# Reshaping an antibody Fv against a fungal DRBM protein

The target was a DRBM domain-containing protein from *Obba rivulosa*.

Target sequence: MVALLSLLCDVDTRMQLNNTLQRLGWSTDSLQWSDQSSGPRHAPFWTSYVYINGTLYGQGQGANKDTSREAAAAQAYRTLAHQYNII

Starting Fv, numbered sequentially along each chain: VH: QVQLVQSGSELKKPGASVKVSCKASGYTFTDANINWVRQAPGQGLEWMGWIVVAIDKPTYAQGFTGRFVFSLDTSVSTAYLQISSLKAEDTAVYYCARSYALVSERNLLPNVMDVWGQGTTVTVSS VL: DIQMTQSPSTLSASVGDRVTITCRASQSIYLMLAWYQQKPGKAPKLLIYKASYLQSGVPSRFSGSGSGTEFTLTISSLQPDDFATYYCQQTHKLPFTFGQGTKLEIK

Predicted structure:
């Protein structure tokens, strides 16, 4: 548990995603984010959506916007890598 | 089951405006994007741009950044193309088409137009 | 913008023929190419996506191949229903441009 959490904290998935976009010849302006807070007032959570060139590539949740965006970026990276068969 | 139904053909004079509708059914409207494609008489297909339905954000191809406006009414699962200050060269068939963008590592259809509307002919003549 | 060039512009063929249509991209689009069929007065219909994947409901006589900048659509045994115009489209980078089309005519 701790080692896995440590690995997640050490990975800058938004930077990894941006680097991948550059390798594919896309600008980082290709990314678009949507963030929403929801859940009970006393235990709110954030959901983030990341779009690449208008297509939804990932979504994720977290206790704050930053954490939810990292989760969304991680999913987007996996989706993009699978799509292109070269990552 | 999945269907895009467009509004009927329009005959307009130069300088007028037109608004073409594209009503979606058989899927969750916000799960996909709506593309607009123009086909002038006797010519090929031209991608005009699309609108990301989930966040209501249009993107226009170069050449379509002025008089062309994409919009949505999500309450009735409908996308719109509005063309203002119509010119004779706007005479064409206008198609809407969805590109289904699911959050899935198994989705092999990114940015591909798998369902098309029947087309709306807009004729601009004096 | 990525330019997509199809060849030939017009192809005459007979029922039963094997036909090949090519599509060239001005820069690498990896595998991100789609093929569409359009009959007169009708909307285009998706045939193939990601260069070689056949859309559901499309007859198996249609196949696609290629990667990078060179792609082909093949119809192994031409049927009367296949006389139409065919378009390639790159789906890699905005704007998602089409080729100019290939009209497949009865000989």
């Amino acid at each position: 548990m701790v080692a896995l959490l440590s690995l997640l904290c050490d990975v800058d998935t938004r930077m990894q995603l941006n680097n991948t976009l550059q390798r594919l010849g896309w600008s980082t302006d290709s990314l678009q984010w949507s963030d929403q807070s929801s859940g009970p007032r006393h235990a709110p959570f954030w959901t983030s959506y990341v779009y690449i060139n208008g297509t939804l590539y990932g979504q994720g949740q977290g206790a704050n916007k930053d954490t939810s965006r990292e989760a969304a970026a991680a999913q987007a990276y996996r989706t993009l890598a699978h799509q292109y068969n070269i990552i | 089951q999945v269907q895009l139904v467009q509004s009927g053909s329009e005959l307009k004079k130069p300088g007028a405006s037109v608004k073409v509708s594209c009503k979606a059914s058989g899927y969750t409207f916000t799960d996909a994007n709506i593309n607009w494609v123009r086909q002038a008489p006797g010519q090929g297909l031209e991608w005009m741009g699309w609108i990301v339905v989930a966040i209501d954000k249009p993107t226009y191809a170069q050449g379509f950044t002025g008089r062309f406006v994409f919009s949505l009414d999500t309450s009735v699962s409908t996308a719109y193309l509005q063309i203002s200050s119509l010119k004779a060269e706007d005479t064409a068939v206008y198609y809407c088409a969805r590109s289904y963008a699911l959050v899935s590592e198994r989705n092999l259809l990114p940015n591909v137009m798998d369902v098309w509307g029947q087309g709306t002919t807009v004729t601009v003549s004096s | 913008d990525i330019q997509m060039t199809q060849s030939p512009s017009t192809l005459s063929a007979s029922v039963g023929d094997r036909v090949t249509i090519t599509c060239r991209a001005s820069q690498s689009i990896y595998l991100m190419l789609a093929w569409y069929q359009q009959k007169p007065g009708k909307a285009p219909k998706l045939l193939i996506y990601k260069a070689s994947y056949l859309q559901s409901g499309v007859p198996s006589r249609f196949s696609g191949s290629g990667s990078g900048t060179e792609f082909t659509l093949t119809i192994s045994s031409l049927q009367p229903d296949d006389f139409a115009t065919y378009y390639c489209q790159q789906t890699h980078k905005l704007p998602f441009t089409f080729g100019q089309g290939t009209k497949l005519e009865i000989k």

All structures and binding outcomes here were computed, not measured.

## Step 1

The VH Asn33Leu and Trp50Ser substitutions spared predicted affinity but were not kept. In CDR-H1, Asn33 had hydrogen-bonded to the target's Gly54 backbone, while Trp50 in CDR-H2 had covered target Asn53 and Gly54. Neither replacement held a contact, suggesting that this grip on the loop was dispensable.

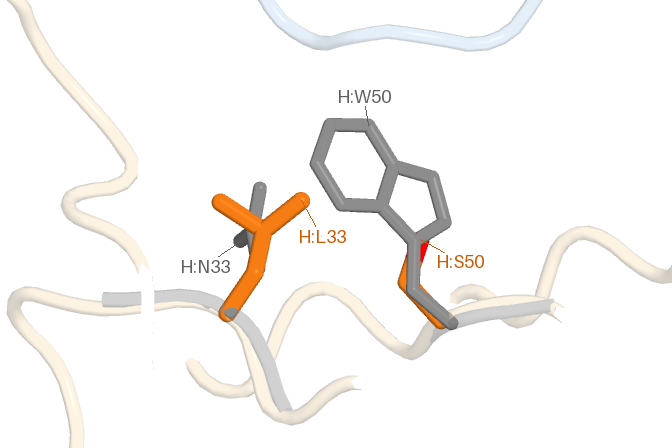
VH Asn33Leu and Trp50Ser, old side chains (gray) overlaid on new (orange), with no target residue (otherwise blue) near enough to draw. Throughout, dashed lines are the polar contacts of just the one model drawn; the discussion ignores those that don't recur across predictions.

## Step 2

With VH Ala101Ser, VH Val103Pro and VL His92Asn introduced, predicted affinity fell. Ala101 had only grazed the target, but Val103 in CDR-H3 had rested on its Leu56–Gly58 stretch, and His92 in CDR-L3 had hydrogen-bonded to its Leu24, Trp26 and Tyr84. The variant could not be placed reliably, so damage to either anchor remained conjecture.

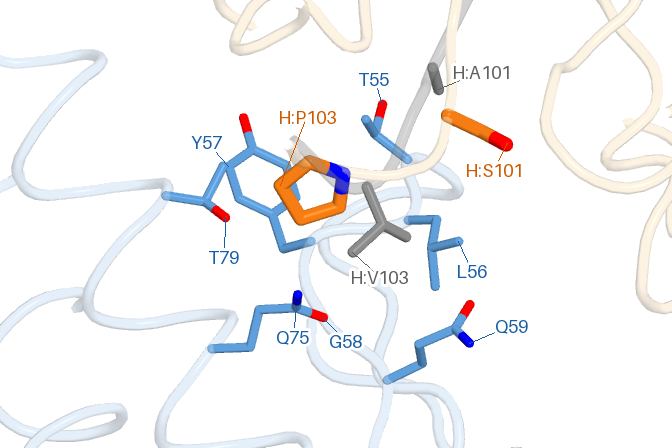
VH Ala101Ser and Val103Pro beside target Thr55–Gln59.

## Step 3

Judged against the starting design, VL Tyr30Glu and Met32Leu conferred diminished predicted binding. The original CDR-L1 residues had covered target Leu24, Gln83 and Tyr84. No dependable pose emerged, though a carboxylate would plausibly be unwelcome on this largely hydrophobic helical patch.

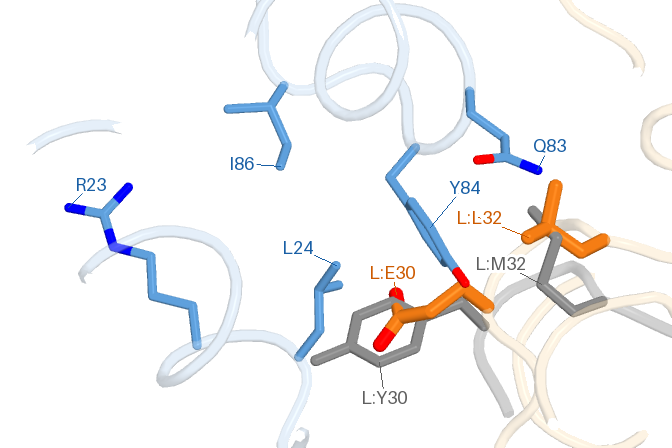
VL Tyr30Glu and Met32Leu near target Leu24, Gln83 and Tyr84.

## Step 4

Introduced together, VH Ala101Ser, VL Tyr30Phe and VL Leu31Arg were a predicted improvement, and all were carried forward. Ser101 settled against target Thr55 and made a backbone-to-backbone hydrogen bond with Leu56. Phe30 kept the ring contacts with target Leu24 and Tyr84, while position 31 still only brushed Asn85. The new strand contact may have helped, but no substitution was isolated.

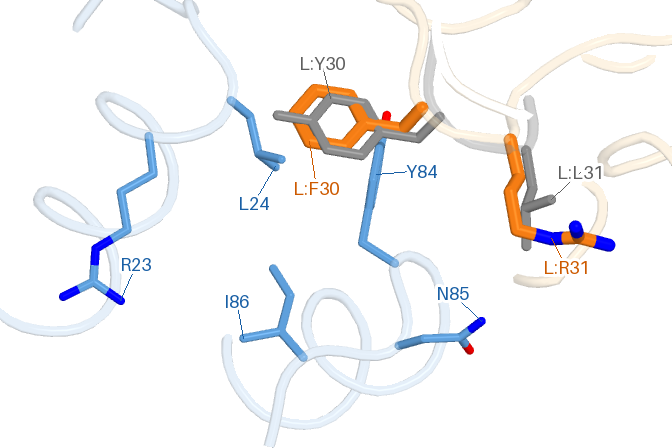
VL Tyr30Phe and Leu31Arg near target Leu24, Tyr84 and Asn85.

## Step 5

With VH Ser101Trp and Leu108Tyr applied, modelled binding was reduced. Trp101 lay against target Leu56 and Tyr57 but gave up the backbone hydrogen bond, and Tyr108 reached target Thr79 as well as His82. Extra bulk in CDR-H3 apparently could not replace a close fit to the strand.

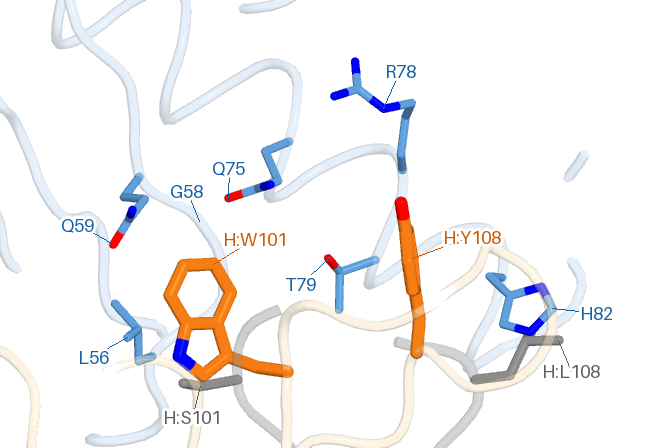
VH Ser101Trp and Leu108Tyr overlaid near target Leu56, Thr79 and His82.

## Step 6

The computed consequence of VH Trp50Tyr, Val103Phe and Leu108Val was preserved binding, and none was kept. Tyr50 added hydrogen bonds to the target's Asn53 and Gly54 backbone, Phe103 traded target Gly58 and Gln75 for Thr79, and Val108 let go of His82. Elsewhere, VH Glu105 gained a salt bridge to target Arg78, while VL Lys50 lost its bond to Gln83. Gains and losses perhaps cancelled.

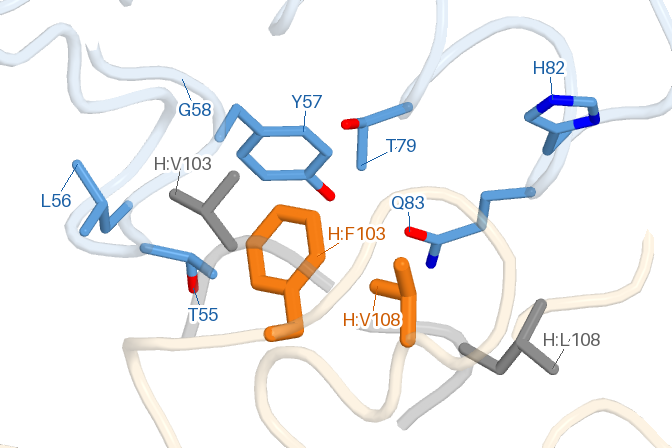
VH Val103Phe and Leu108Val near target Leu56, Tyr57, Thr79 and His82.

## Step 7

The VH Lys57Ser and Asn107Ser substitutions compromised predicted affinity. Position 57 lost a glancing contact with target Gln32, and position 107 left Thr79. Although VH Leu102 gained packing, the hydrogen bonds from VH Asn33 and Ser101 disappeared, suggesting that the loops had reseated less favorably.

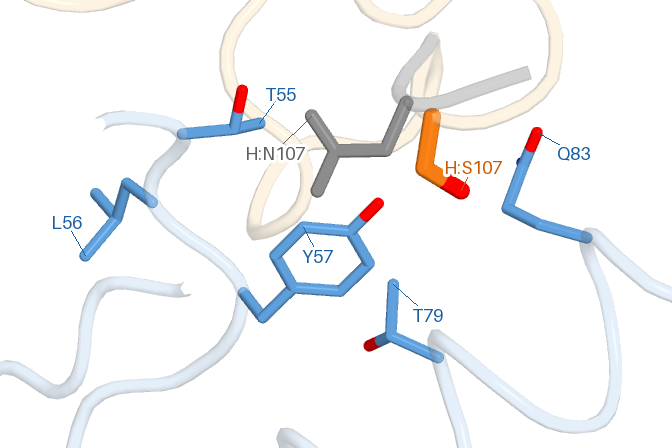
VH Asn107Ser near target Tyr57, Thr79 and Gln83.

## Step 8

With VH Asn33Gly and VL Arg31Glu introduced, predicted affinity held steady, and neither was kept. Glycine dropped the hydrogen bond to target Gly54, and some VH packing went too. A new bond from Glu31 to target Asn85 may have compensated.

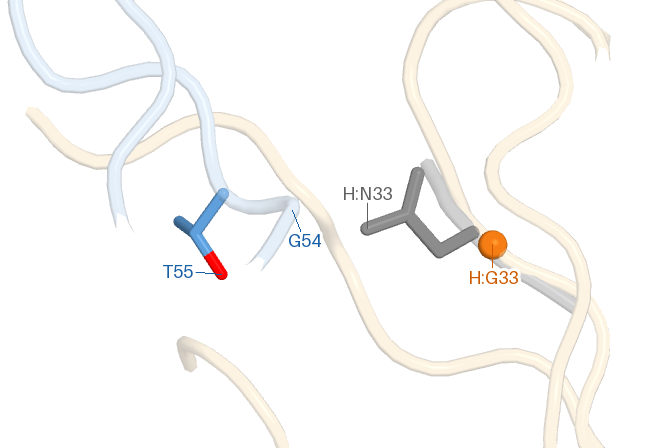
VH Asn33Gly beside target Gly54 and Thr55.

## Step 9

Judged against the best design so far, VH Val52Thr and Ile55Leu conferred improved predicted binding, and both were carried forward. Both CDR-H2 positions stayed against target Tyr51. Threonine, shaped like valine but bearing a hydroxyl, added a hydrogen bond to the target's Gly54 backbone, and VH Lys57 gained one to Gln32. Adding polar bonds while keeping Tyr51 covered probably explained the gain.

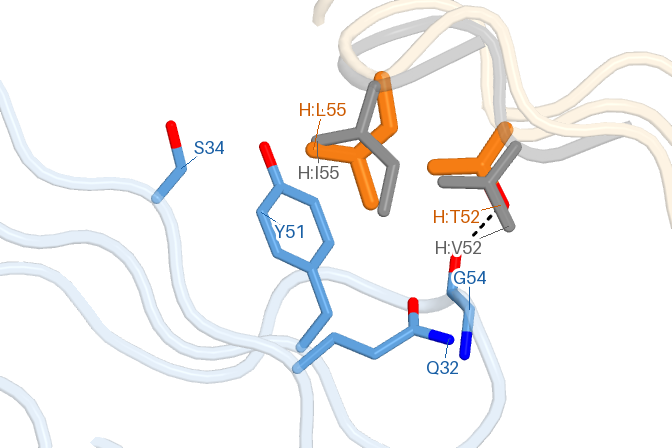
VH Val52Thr and Ile55Leu near target Gln32, Tyr51 and Gly54.

## Step 10

Introduced into this binder, VH Leu55Lys and Leu109Asn were a predicted setback. Lys55 still leaned on target Tyr51, and position 109 had no stable contact before or after. The contacts left the loss unexplained, although partly burying a charge could have been costly.

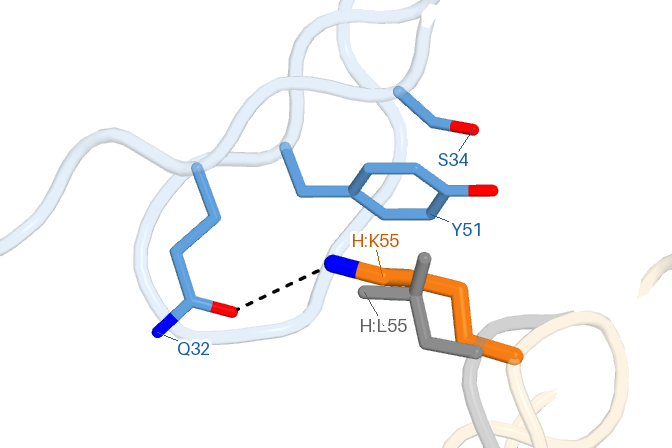
VH Leu55Lys near target Gln32, Ser34 and Tyr51.

## Step 11

With VL Phe30Leu and Arg31Ile applied, modelled binding was reduced. Leu30 kept target Tyr84 but no longer reached Leu24. New packing by Ile31 on target Tyr84 and Asn85 did not rescue the design, suggesting that a ring spanning both helices mattered more.

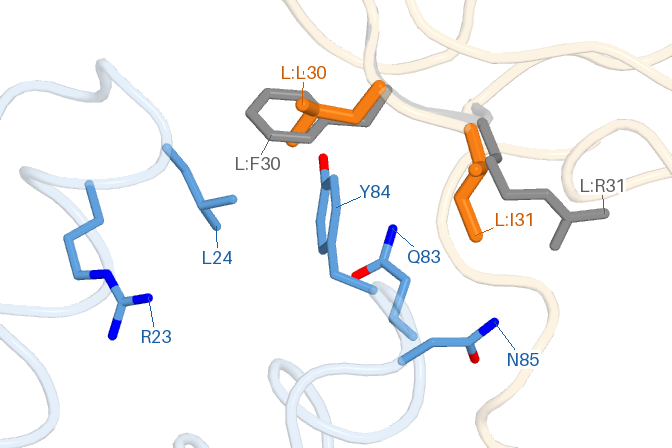
VL Phe30Leu and Arg31Ile near target Leu24, Tyr84 and Asn85.

## Step 12

The computed consequence of VH Leu55Glu, Asn107Arg and Leu109Ala was greatly weakened binding. Glu55 stayed on target Tyr51 and even hydrogen-bonded to it, but VH Thr52 came off that ring and VH Asn33 lost its bond to Gly54. Positions 107 and 109 held no contact either way, making the charge beside Tyr51 a plausible but unproven cause.

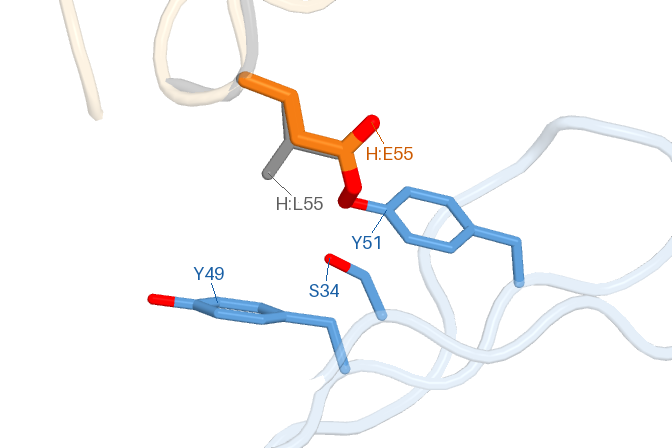
VH Leu55Glu overlaid near target Ser34, Tyr49 and Tyr51.

## Step 13

The VL Phe30Val and Lys50Arg substitutions compromised predicted affinity. Like leucine, Val30 fell short of target Leu24. In CDR-L2, Arg50 kept the hydrogen bond to the target's Gln83 backbone but lost the one to His82. VL His92 also shed its bonds to target Leu24 and Trp26, so the disturbance seemed to spread into CDR-L3.

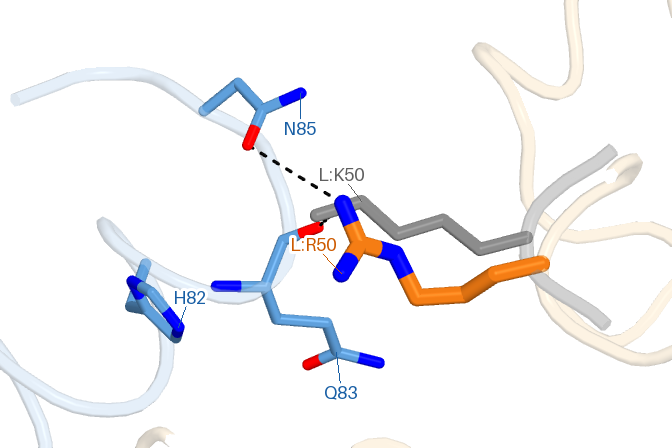
VL Lys50Arg near target His82, Gln83 and Asn85.

## Step 14

With VH Lys57Ser and VL Arg31Pro introduced, predicted affinity fell. The short serine lost lysine's hydrogen bond to target Gln32. Pro31 met target Tyr84, but VL Phe30 lost both its packing partners and VL His92 its bond to Leu24, perhaps because proline reshaped CDR-L1.

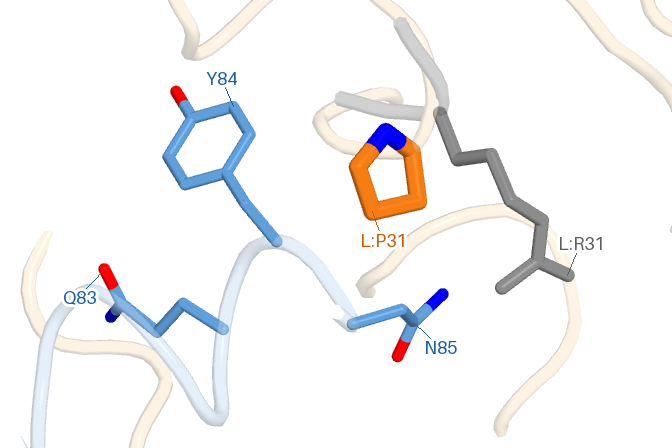
VL Arg31Pro beside target Gln83, Tyr84 and Asn85.

## Step 15

Judged against the best design so far, VH Leu55Pro, VH Lys57Arg and VL Phe30Ile conferred sharply diminished predicted binding. The replaced residues had engaged target Tyr51, Gln32 and the Leu24–Tyr84 patch, respectively. Proline may have distorted CDR-H2, but without a trustworthy pose the loss could not be apportioned.

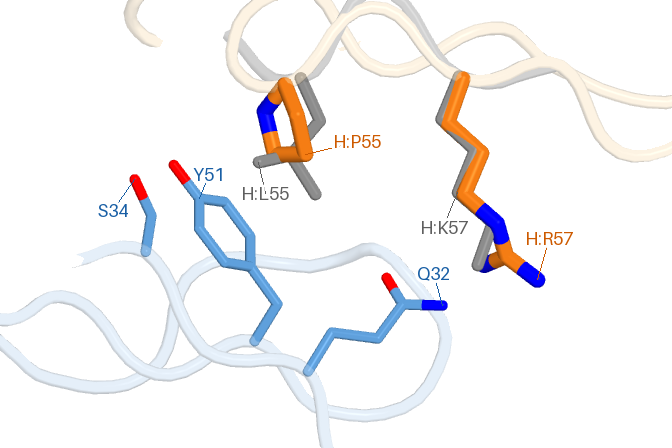
VH Leu55Pro and Lys57Arg, laid onto the earlier pose, near target Gln32 and Tyr51.

## Step 16

Introduced together, VH Leu55Met, VL His92Phe and VL Lys93Trp were a large predicted setback. Leu55 had covered target Tyr51, and Lys93 had merely skimmed Gly25 and Trp26. His92 had nestled among target Leu24, Trp26 and Tyr84, hydrogen-bonding to each. Phenylalanine's lack of polar ring atoms offered one explanation, though the variant's placement was too uncertain to check it.

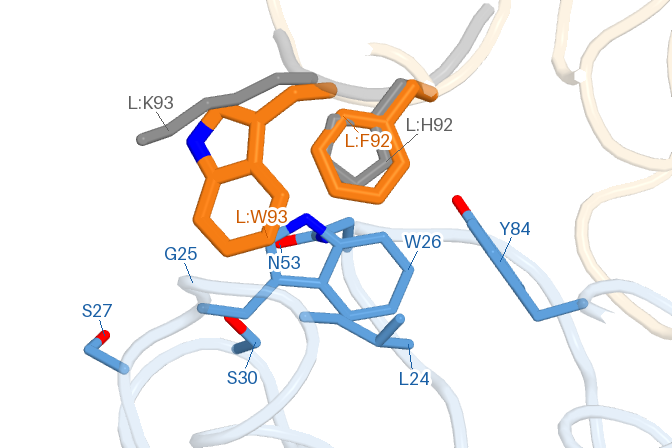
VL His92Phe and Lys93Trp, laid onto the earlier pose, near target Leu24, Trp26 and Tyr84.

## Step 17

With VH Leu108Gly and Leu109Arg applied, modelled binding was enhanced, and both were kept. Neither leucine had held a contact in the preceding design; now Gly108 just grazed target Gln83 and Arg109 stayed free. VL Lys50 exchanged its bond to the Gln83 backbone for one to the side chain. These small shifts hardly explained the gain, which may have reflected a more comfortable CDR-H3 conformation.

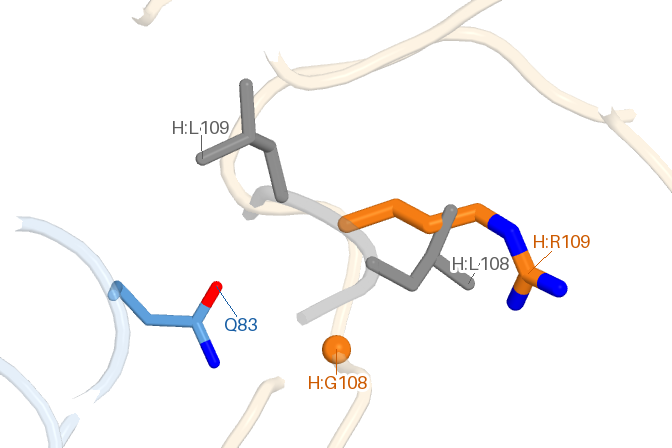
VH Leu108Gly and Leu109Arg near target Gln83.

## The final design

The best design came from step 17 and carried VH Val52Thr, Ile55Leu, Ala101Ser, Leu108Gly and Leu109Arg, with VL Tyr30Phe and Leu31Arg. It was predicted to bind far better than the start, with moderate confidence in its interface.

Final sequence: VH: QVQLVQSGSELKKPGASVKVSCKASGYTFTDANINWVRQAPGQGLEWMGWITVALDKPTYAQGFTGRFVFSLDTSVSTAYLQISSLKAEDTAVYYCARSYSLVSERNGRPNVMDVWGQGTTVTVSS VL: DIQMTQSPSTLSASVGDRVTITCRASQSIFRMLAWYQQKPGKAPKLLIYKASYLQSGVPSRFSGSGSGTEFTLTISSLQPDDFATYYCQQTHKLPFTFGQGTKLEIK

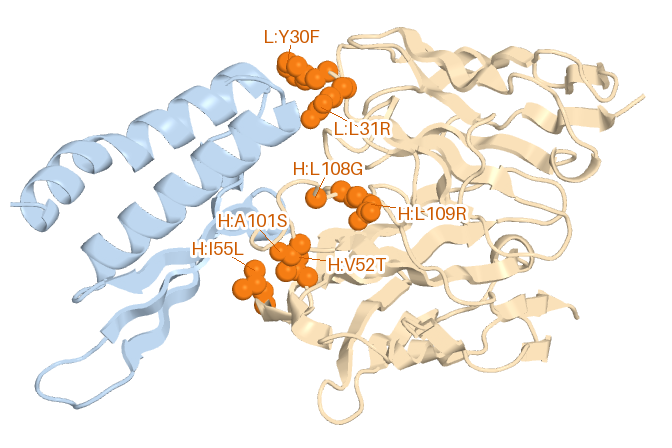
The final complex, with the target pale blue, the binder pale orange and substituted side chains as orange spheres.

## What the predictions favored

On the target's helices, the predictions favored an aromatic ring at VL 30 spanning Leu24 and Tyr84, supported by VL Met32 and by VL Lys50 bonding to Gln83. They also favored histidine at VL 92, which could both pack and hydrogen-bond beside target Leu24, Trp26 and Tyr84.

On the target's strands, they favored threonine at VH 52 and leucine at VH 55 around Tyr51, with VH Lys57 reaching Gln32. CDR-H3 did best with small residues at 101 and 108 and arginine at 109, although its firm final contacts came from Val103, Pro110 and Asn111. VH 33 and 50 tolerated change.

The substitutions to avoid appeared to be charges at VH 55, non-aromatic residues at VL 30, replacements for VL His92, serine at VH 57 and new prolines in the contacting loops. Every step combined substitutions, so each of these preferences remained an inference.